The starting design was a helical minibinder of 92 residues, set against the toxin CcdB from a Geminicoccaceae bacterium.

Target: MKQFDIVRYESTFGLVIESDLIPKERWVLVAPLIRNLPRAGALNPVIPVAGIDHVLHIRSMASVRRDALEDTGENVIDSRDAVIRAVDFLICGI

Starting binder: MSLALLVAVISLYQDETGDGKFVYDMIKKNGGEISDEFVEKFRKKLLKYLKKRLEKRGIPKKKIKKVLKKISKQIKPVLEILAEEYKEAVNN

Here is the predicted structure of the unmutated complex.
Amino acid sequence: MKQFDIVRYESTFGLVIESDLIPKERWVLVAPLIRNLPRAGALNPVIPVAGIDHVLHIRSMASVRRDALEDTGENVIDSRDAVIRAVDFLICGI
Amino acid sequence: MSLALLVAVISLYQDETGDGKFVYDMIKKNGGEISDEFVEKFRKKLLKYLKKRLEKRGIPKKKIKKVLKKISKQIKPVLEILAEEYKEAVNN
């Protein structure tokens, strides 16, 4: 399980936020990817999951048990800058 | 500022700068222990990098100073938590 992997928690896709250098044996930091959520621009960027647009809800990121996650095999490294920008805006309260 | 958000900041700093090897290599070399010297060195690098990136985003200087001050205070506690997680992973 690598940074920017798309995973599934129950019926919801998630994006792995933690660096590959942080152990993910029990807990993984994940932000939800939600269809049909109104986009708020840079704070909630659009990320394609298997060609279907989802909205990254960075504010709702949380540690989730590793054994509750299913790997989809998709990784969205191309969205890296959009994710970094969303985190930058979140820490600044924008 | 939440622990999850601070971990995300550190993770994304490591990924973009390539300095992630430095953080976890130092923790690994010391058996999961971190020194005050390491914490201060990491704090300086992270804050310098974040300042430049937030300026590039066009965020007002006053807000940047406030954010960096908050993060600076929390660097040591977050690094201690990550070092403990590393110790647990190595011991298993």
């Amino acid at each position: 399980m690598k940074q920017f992997d798309i995973v599934r928690y129950e019926s919801t896709f998630g994006l792995v936020i933690e660096s590959d250098l942080i152990p993910k044996e029990r807990w993984v930091l994940v932000a939800p990817l939600i269809r049909n959520l109104p986009r708020a621009g840079a704070l909630n960027p659009v990320i394609p999951v298997a060609g279907i647009d989802h909205v990254l809800h960075i504010r709702s990121m949380a540690s989730v048990r590793r054994d509750a996650l299913e790997d989809t095999g998709e990784n969205v490294i191309d969205s890296r800058d959009a994710v970094i920008r969303a985190v930058d805006f979140l820490i600044c309260g924008i | 500022m939440s622990l999850a958000l601070l971990v995300a900041v550190i993770s994304l700093y490591q990924d973009e700068t390539g300095d992630g090897k430095f953080v976890y290599d130092m923790i690994k070399k010391n058996g999961g222990e971190i020194s005050d010297e390491f914490v201060e060195k990491f704090r300086k690098k992270l804050l310098k990098y974040l300042k430049k990136r937030l300026e590039k985003r066009g965020i007002p200087k006053k807000k940047i100073k406030k954010v960096l001050k908050k993060i600076s205070k929390q660097i040591k506690p977050v690094l201690e938590i990550l070092a403990e997680e590393y110790k647990e992973a190595v011991n298993n």

All structures and binding outcomes described here were computed, and none was tested by experiment.

The binder's first helix laid L5, A8, V9 and L12 on a hydrophobic surface that included the target's M61, I84, V87, L90 and I91. From its third helix, R53 and R57 formed salt bridges with the target's D88, and R57 also with D81. The binder's L54, I59, K63 and V67 surrounded the target's C92, while its fourth helix also reached the target loop at I22 and P23. Each mutant was compared with the incumbent, the best design up to that point.

According to the prediction, the D36E mutant bound about as well as the starting design, which remained the incumbent. Neither side chain made steady contact with the target from this position in the third helix, so lengthening the acid had little to act on.

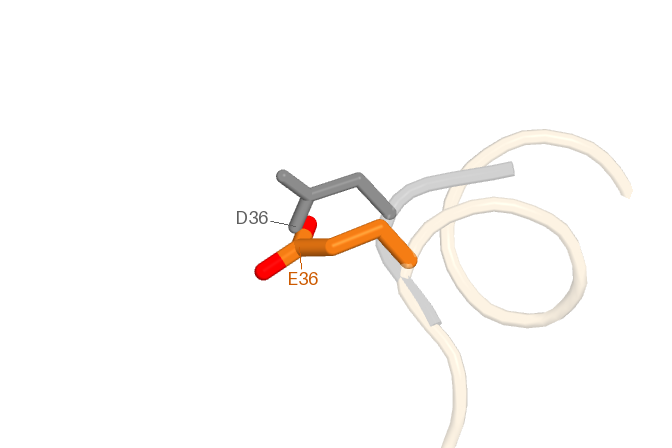
D36E, with the old side chain gray and the new one orange; target residues, blue in these close-ups, are too distant to appear. The close-ups each come from a single predicted structure, whose polar contacts are dashed; the discussion ignores those that don't recur across predictions.

Introducing K63N decreased the predicted affinity. The lysine, in the fourth helix, had rested against the target's C92, whereas asparagine made no steady contact. Lysine offers a long hydrocarbon stem as well as a charge, and the shorter amide probably could not reach.

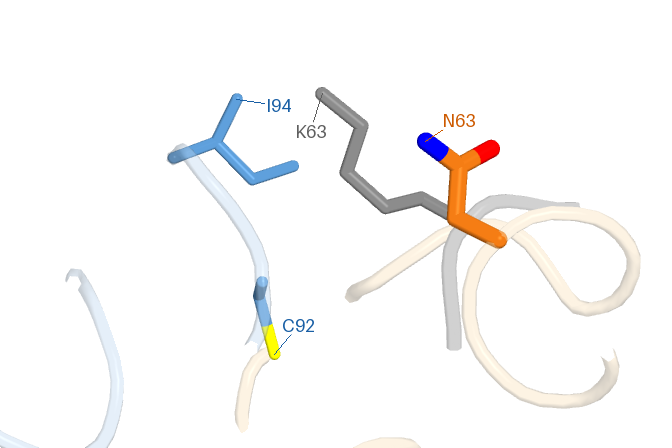
K63N beside the target's C92 and I94.

Set against the incumbent, the I59M mutant was predicted to bind far more weakly. From the loop after the third helix, isoleucine had covered the target's F89, C92 and I94; with methionine, no reliable bound arrangement emerged. A flexible, unbranched chain may have suited this patch less well than a compact, branched one.

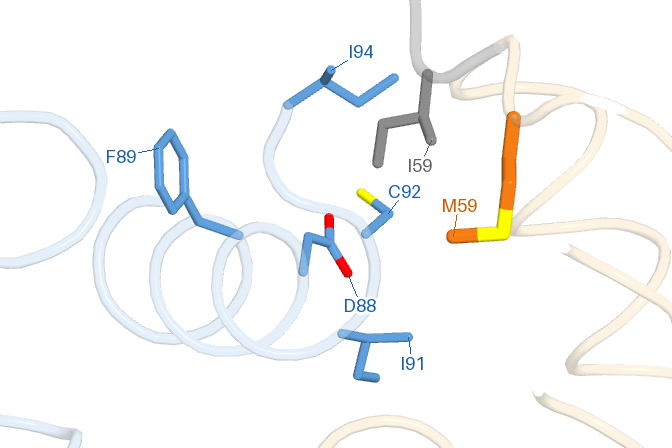
I59M among the target's D88, F89, I91, C92 and I94.

In the E16D mutant, the modelled interaction was strengthened, and it became the incumbent. The glutamate in the first helix had lain against the target's I84, while aspartate had no steady partner. Withdrawing a charge from a hydrophobic surface may have helped, although no new contact accounted for the gain.

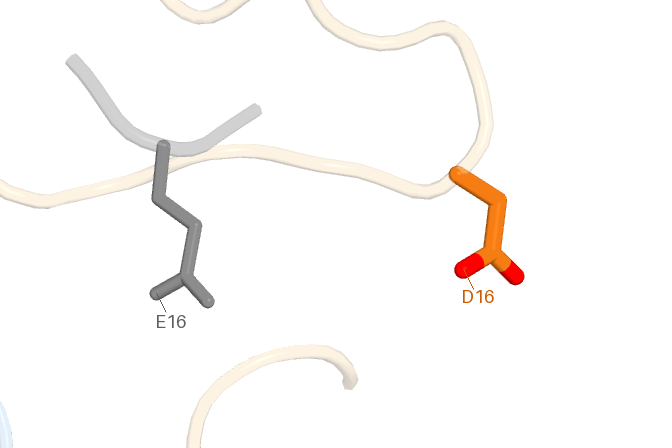
E16D, with the earlier binder superimposed on the mutant's pose and no target residue near enough to show.

The mutant combining L12I, Q14E and V67T was predicted to engage the target about as strongly as the incumbent did, and was not retained. I12 kept the target's I84 and V87 but lost F4, and E14 only grazed the surface, as the glutamine had. T67 preserved valine's packing on the target's I91 and C92 and added a hydrogen bond to the I91 backbone. These changes may have been individually minor or may have offset one another.

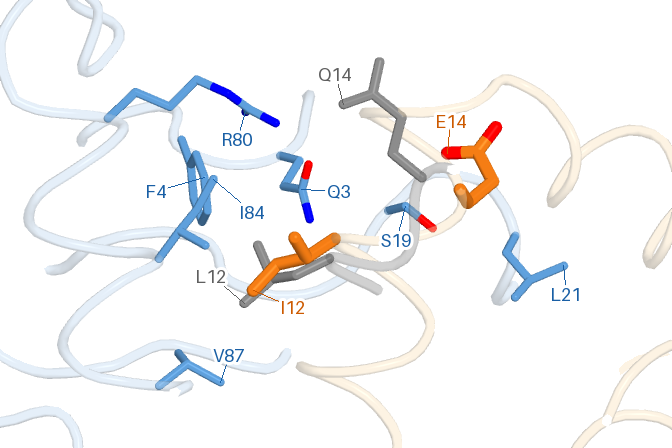
L12I and Q14E with the target's Q3, F4, S19, L21, R80, I84 and V87.

The prediction had the A8F mutant binding less well than the incumbent. Alanine had sat against the target's M61, whereas the phenyl ring reached I17 and V87. Nearby, the binder's V7 lost the target's L29, and its S11 lost a hydrogen bond to the backbone of the target's S19. The ring apparently found new partners at the cost of seating the first helix less snugly.

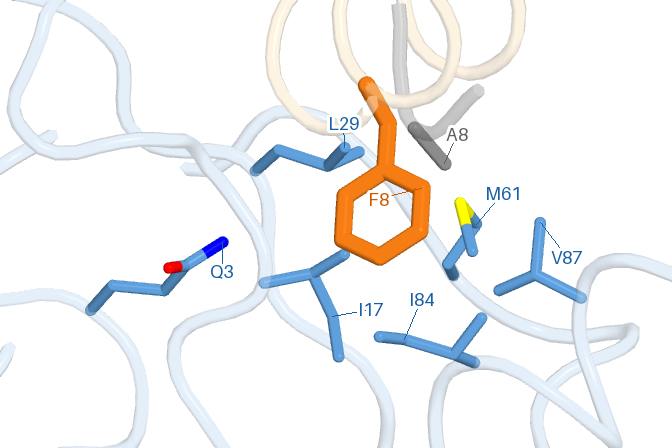
A8F amid the target's Q3, I17, L29, M61, I84 and V87.

Introducing I59L left the predicted affinity essentially unchanged, and isoleucine stayed. Leucine still covered the target's F89 and C92, exchanging I94 for D88. Together with the methionine result, this suggested that the loop position accepted either branched isomer but needed more than hydrophobicity alone.

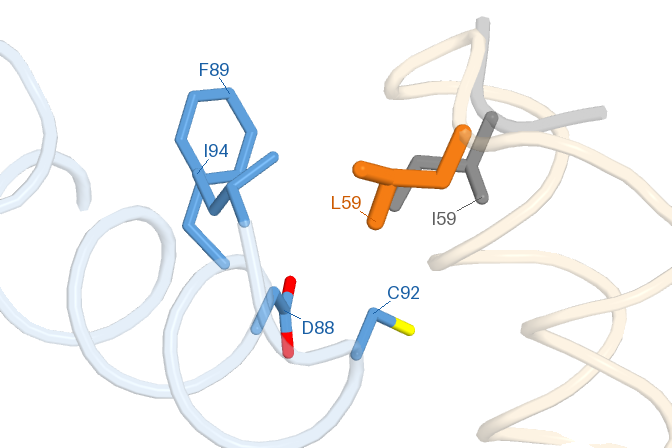
I59L beside the target's D88, F89, C92 and I94.

Pairing E88A with A89R gave a mutant expected to bind far more weakly than the incumbent. In the fourth helix, the binder's E88 had formed a salt bridge with the target's R26, and A89 had just brushed the target's E25. The mutant had no dependable pose. Removing an acid and adding a base near R26 could have been unfavorable, but the two effects were not separated.

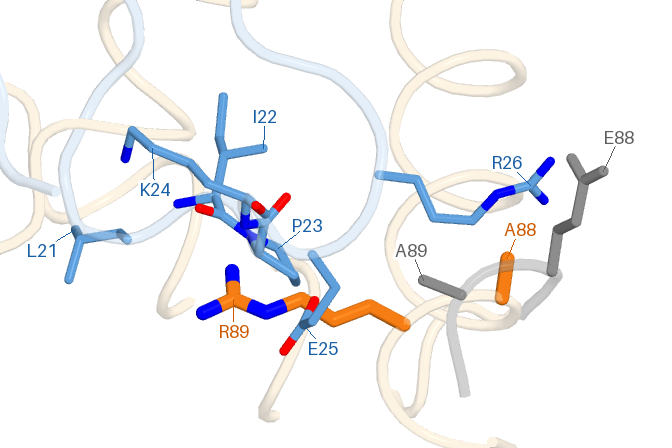
E88A and A89R, superimposed on the incumbent's pose, by the target's loop from L21 to R26.

With Q14D, R53N and V67W together, the modelled interaction was greatly weakened. The binder's Q14 had been marginal, but R53 had lain on the target's I84 and paired with D88, and V67 had fitted against I91 and C92. No convincing complex was obtained. Loss of the salt bridge and crowding by tryptophan were both plausible causes.

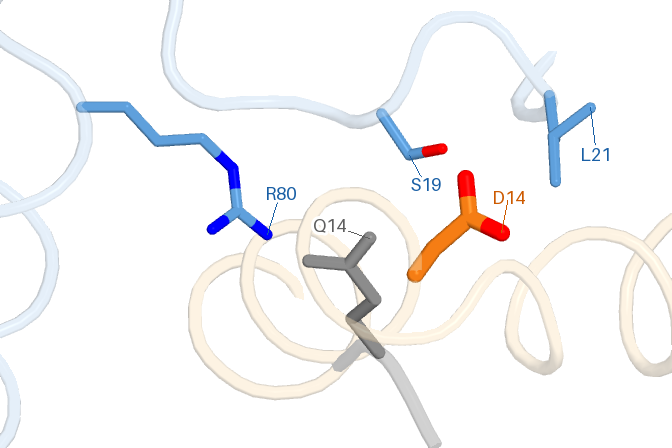
Q14D, superimposed on the incumbent's pose, near the target's S19, L21 and R80.

The mutant carrying A4V and L54F was predicted to engage the target far less strongly than the incumbent did. V4 made fuller contact with the target's L29 and M61 than alanine had. F54, however, retained only C92 of leucine's partners, losing D88 and I91, and the neighboring binder residue R53 no longer lay against the target's I84 and D88. The ring may have displaced the third helix, though it was not tested alone.

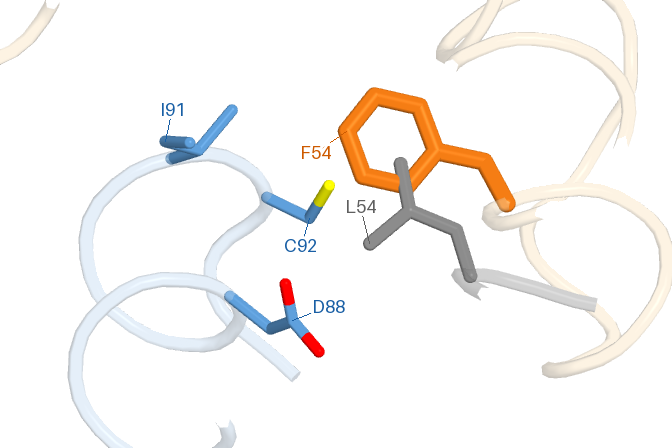
L54F beside the target's D88, I91 and C92.

According to the prediction, the mutant with L12I and Y24E bound better than the incumbent, and both replacements were carried forward. I12 again held the target's I84 and V87 without F4. In the second helix, tyrosine had covered the target's L21 and I22, while glutamate touched P23 instead. The first helix also gained contacts, including A4 with the target's M61 and V9 with I91. Since L12I had earlier appeared in a neutral combination, the benefit could not be assigned to it alone.

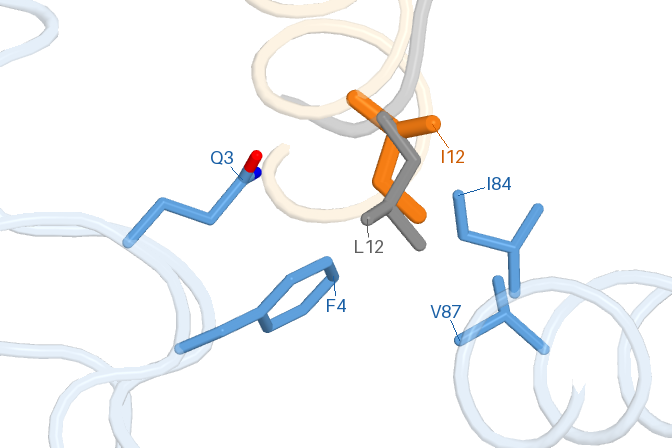
L12I with the target's Q3, F4, I84 and V87.

Introducing A4F and R53P sharply decreased the predicted affinity. The binder's A4 had fitted against the target's L29 and M61, and R53 against I84 and D88; the mutant could not be placed with confidence. Proline removes the charge and tends to break a helix, while phenylalanine demands much more room than alanine, so either could have been responsible.

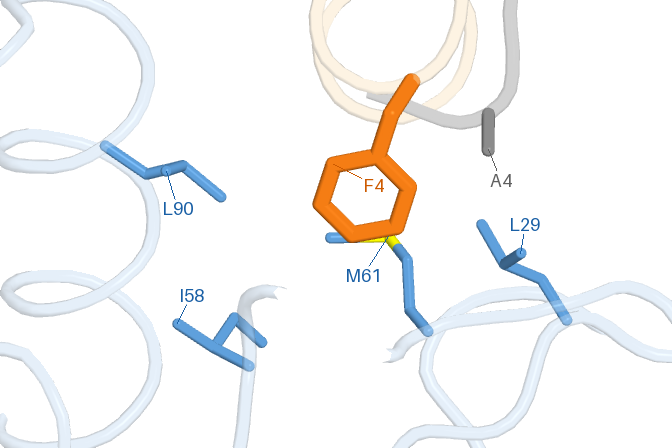
A4F, superimposed on the incumbent's pose, among the target's L29, I58, M61 and L90.

Compared with the incumbent, the mutant bearing I12F, R53Y and A89M was expected to bind far more weakly. It too lacked a reliable pose. An aromatic ring had replaced the compact isoleucine on the target's I84 and V87, tyrosine could not reproduce the salt bridge to D88, and methionine added bulk where alanine had skimmed the target's P23 and K24. Their separate costs remained unknown.

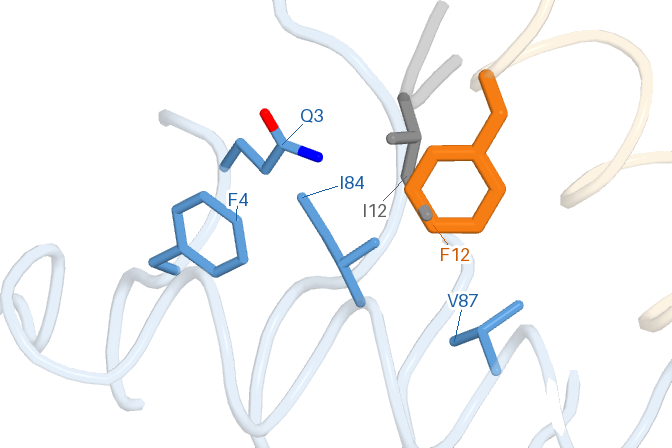
I12F near the target's Q3, F4, I84 and V87.

In the mutant with R57L and K63D, the computed interaction was severely weakened. Leucine still touched the target's D88 but could not maintain arginine's salt bridges to D81 and D88. Aspartate at binder position 63, like asparagine before it, lost the target's C92. Both replacements also stripped positive charge from the side of the binder facing these acids, which probably contributed.

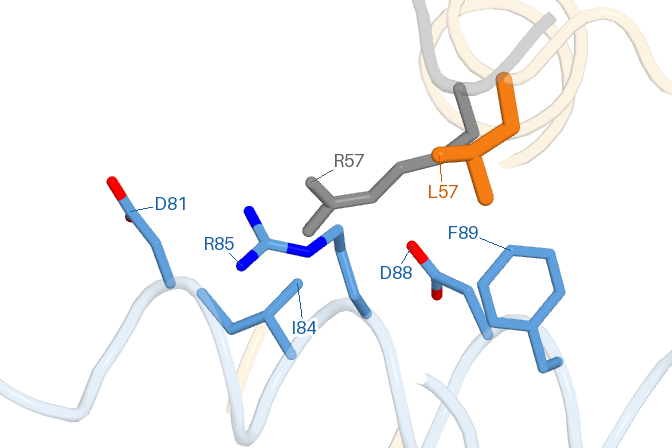
R57L with the target's D81, I84, R85, D88 and F89.

The L5A mutant was predicted to engage the target less strongly than the incumbent did. Leucine, early in the first helix, had lain against the target's L90 and I91, whereas alanine scarcely reached them or M61. The truncation presumably left part of this hydrophobic surface uncovered.

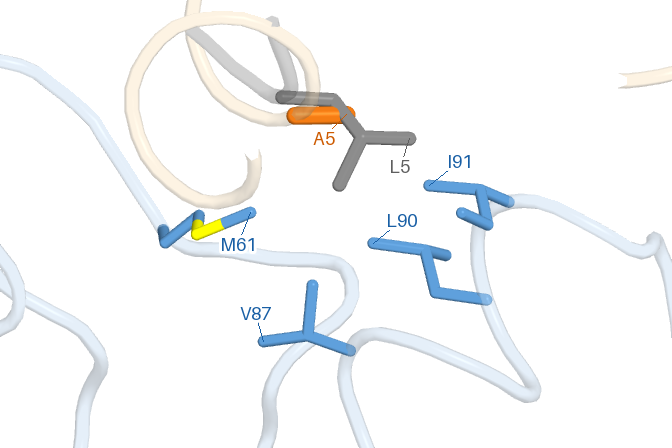
L5A facing the target's M61, V87, L90 and I91.

By the prediction, the mutant combining R53V and A89I bound far worse than the incumbent. No credible pose was found. Valine had neither the reach nor the charge with which arginine had engaged the target's I84 and D88, and isoleucine enlarged a residue lying close to P23 and K24. Every replacement of the binder's R53 had accompanied a large predicted loss, but so had every enlargement of A89, and neither was examined alone.

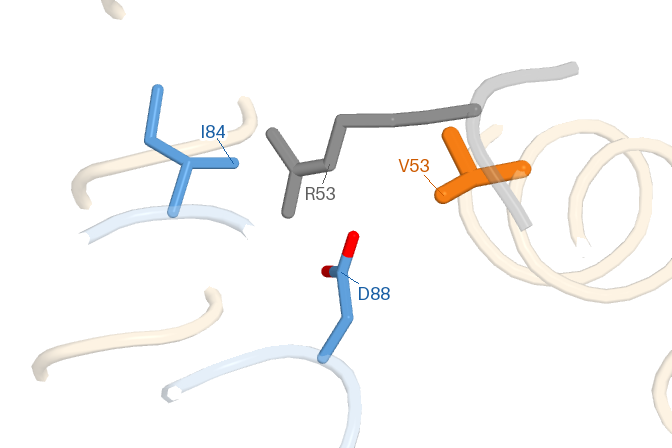
R53V beside the target's I84 and D88.

Introducing I12V greatly decreased the predicted affinity. Valine touched the same target residues as isoleucine, I84 and V87, although elsewhere the binder's A4 lost the target's M61 and its I10 lost L21. The shorter side chain may have filled the site less completely, but the contacts did not readily explain so large a loss.

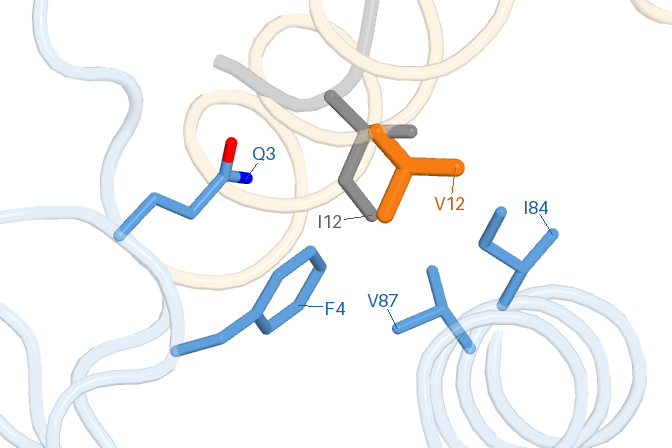
I12V with the target's Q3, F4, I84 and V87.

Relative to the incumbent, the mutant with R57H and L82I was expected to bind much more weakly. Histidine lay against the target's R85, D88 and F89 and hydrogen-bonded to D88, but the salt bridges were gone. In the fourth helix, I82 kept the target's I22 and lost L21. As with R57L, the result was consistent with a need for a full positive charge at position 57, though a second replacement again clouded the comparison.

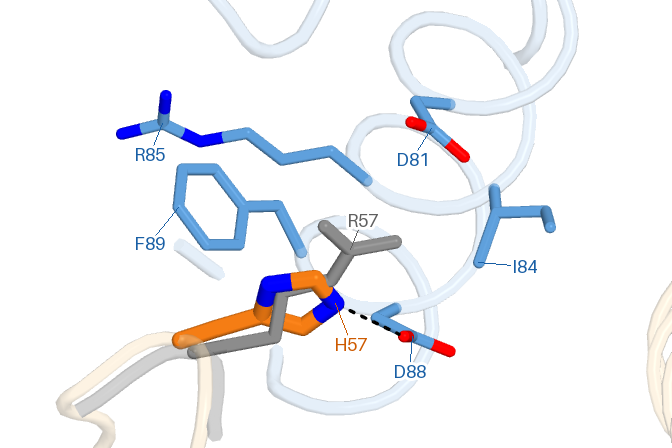
R57H with the target's D81, I84, R85, D88 and F89.

In the mutant carrying A4N, D15S and I27F, the modelled interaction was strengthened, and it became the incumbent. N4 preserved alanine's packing on the target's L29 and M61 and added a hydrogen bond to the M61 backbone. S15 exchanged aspartate's salt bridge with the target's R80 for hydrogen bonds to both Q3 and R80. Position 27, in the second helix, had no steady target contact before or after. The new hydrogen bonds offered a plausible explanation, but no replacement could be credited individually.

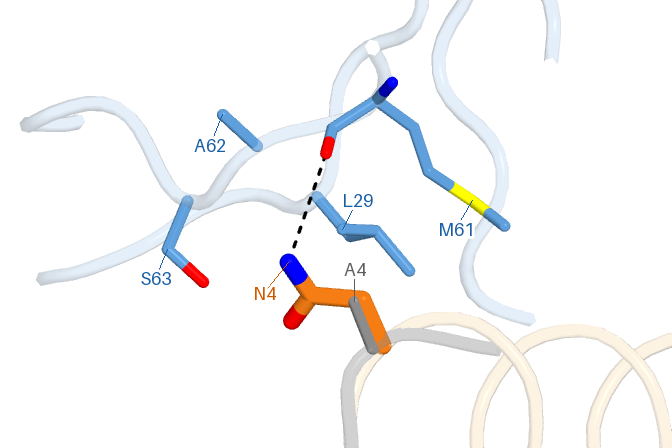
A4N beside the target's L29, M61, A62 and S63.

This mutant was the best design overall, with a confidently modelled interface and far better predicted binding than the starting design. It carried A4N, L12I, D15S, E16D, Y24E and I27F, and its D16 now formed a salt bridge with the target's R80.

Final binder: MSLNLLVAVISIYQSDTGDGKFVEDMFKKNGGEISDEFVEKFRKKLLKYLKKRLEKRGIPKKKIKKVLKKISKQIKPVLEILAEEYKEAVNN

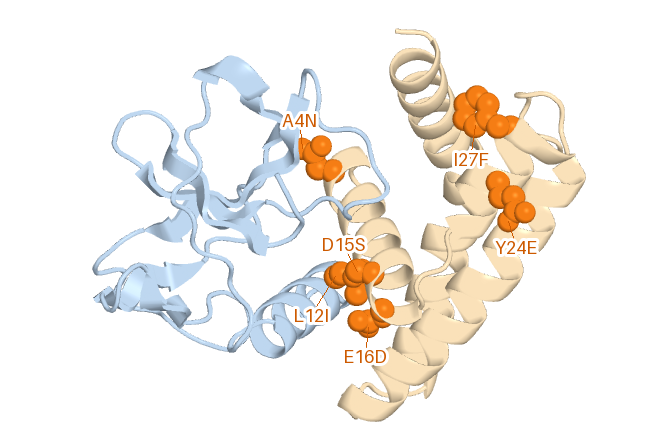
The final complex, with the target pale blue, the binder pale orange and the side chains changed from the start as orange spheres.

For this target, the predictions favored closely fitted aliphatic side chains over the hydrophobic surface: leucine at binder position 5 against L90 and I91, a small residue at 8 against M61, and isoleucine rather than valine at 12 against I84 and V87. Around the target's C92, they favored isoleucine or leucine at binder position 59 and the long lysine at 63, with L54 and V67 retained. Combined replacements pointed, less directly, to keeping arginines at 53 and 57 opposite the target's D81 and D88, and to short polar residues at 4 and 15 that could hydrogen-bond to the target's M61 backbone, Q3 and R80. Aspartate was preferred to glutamate at binder position 16. The changes to avoid were an aromatic ring at 8, methionine at 59 and shortening at 5, 12 or 63, and, on the weaker evidence of combinations, aromatic rings at 4, 12, 54 or 67, added bulk at 89 and loss of either arginine.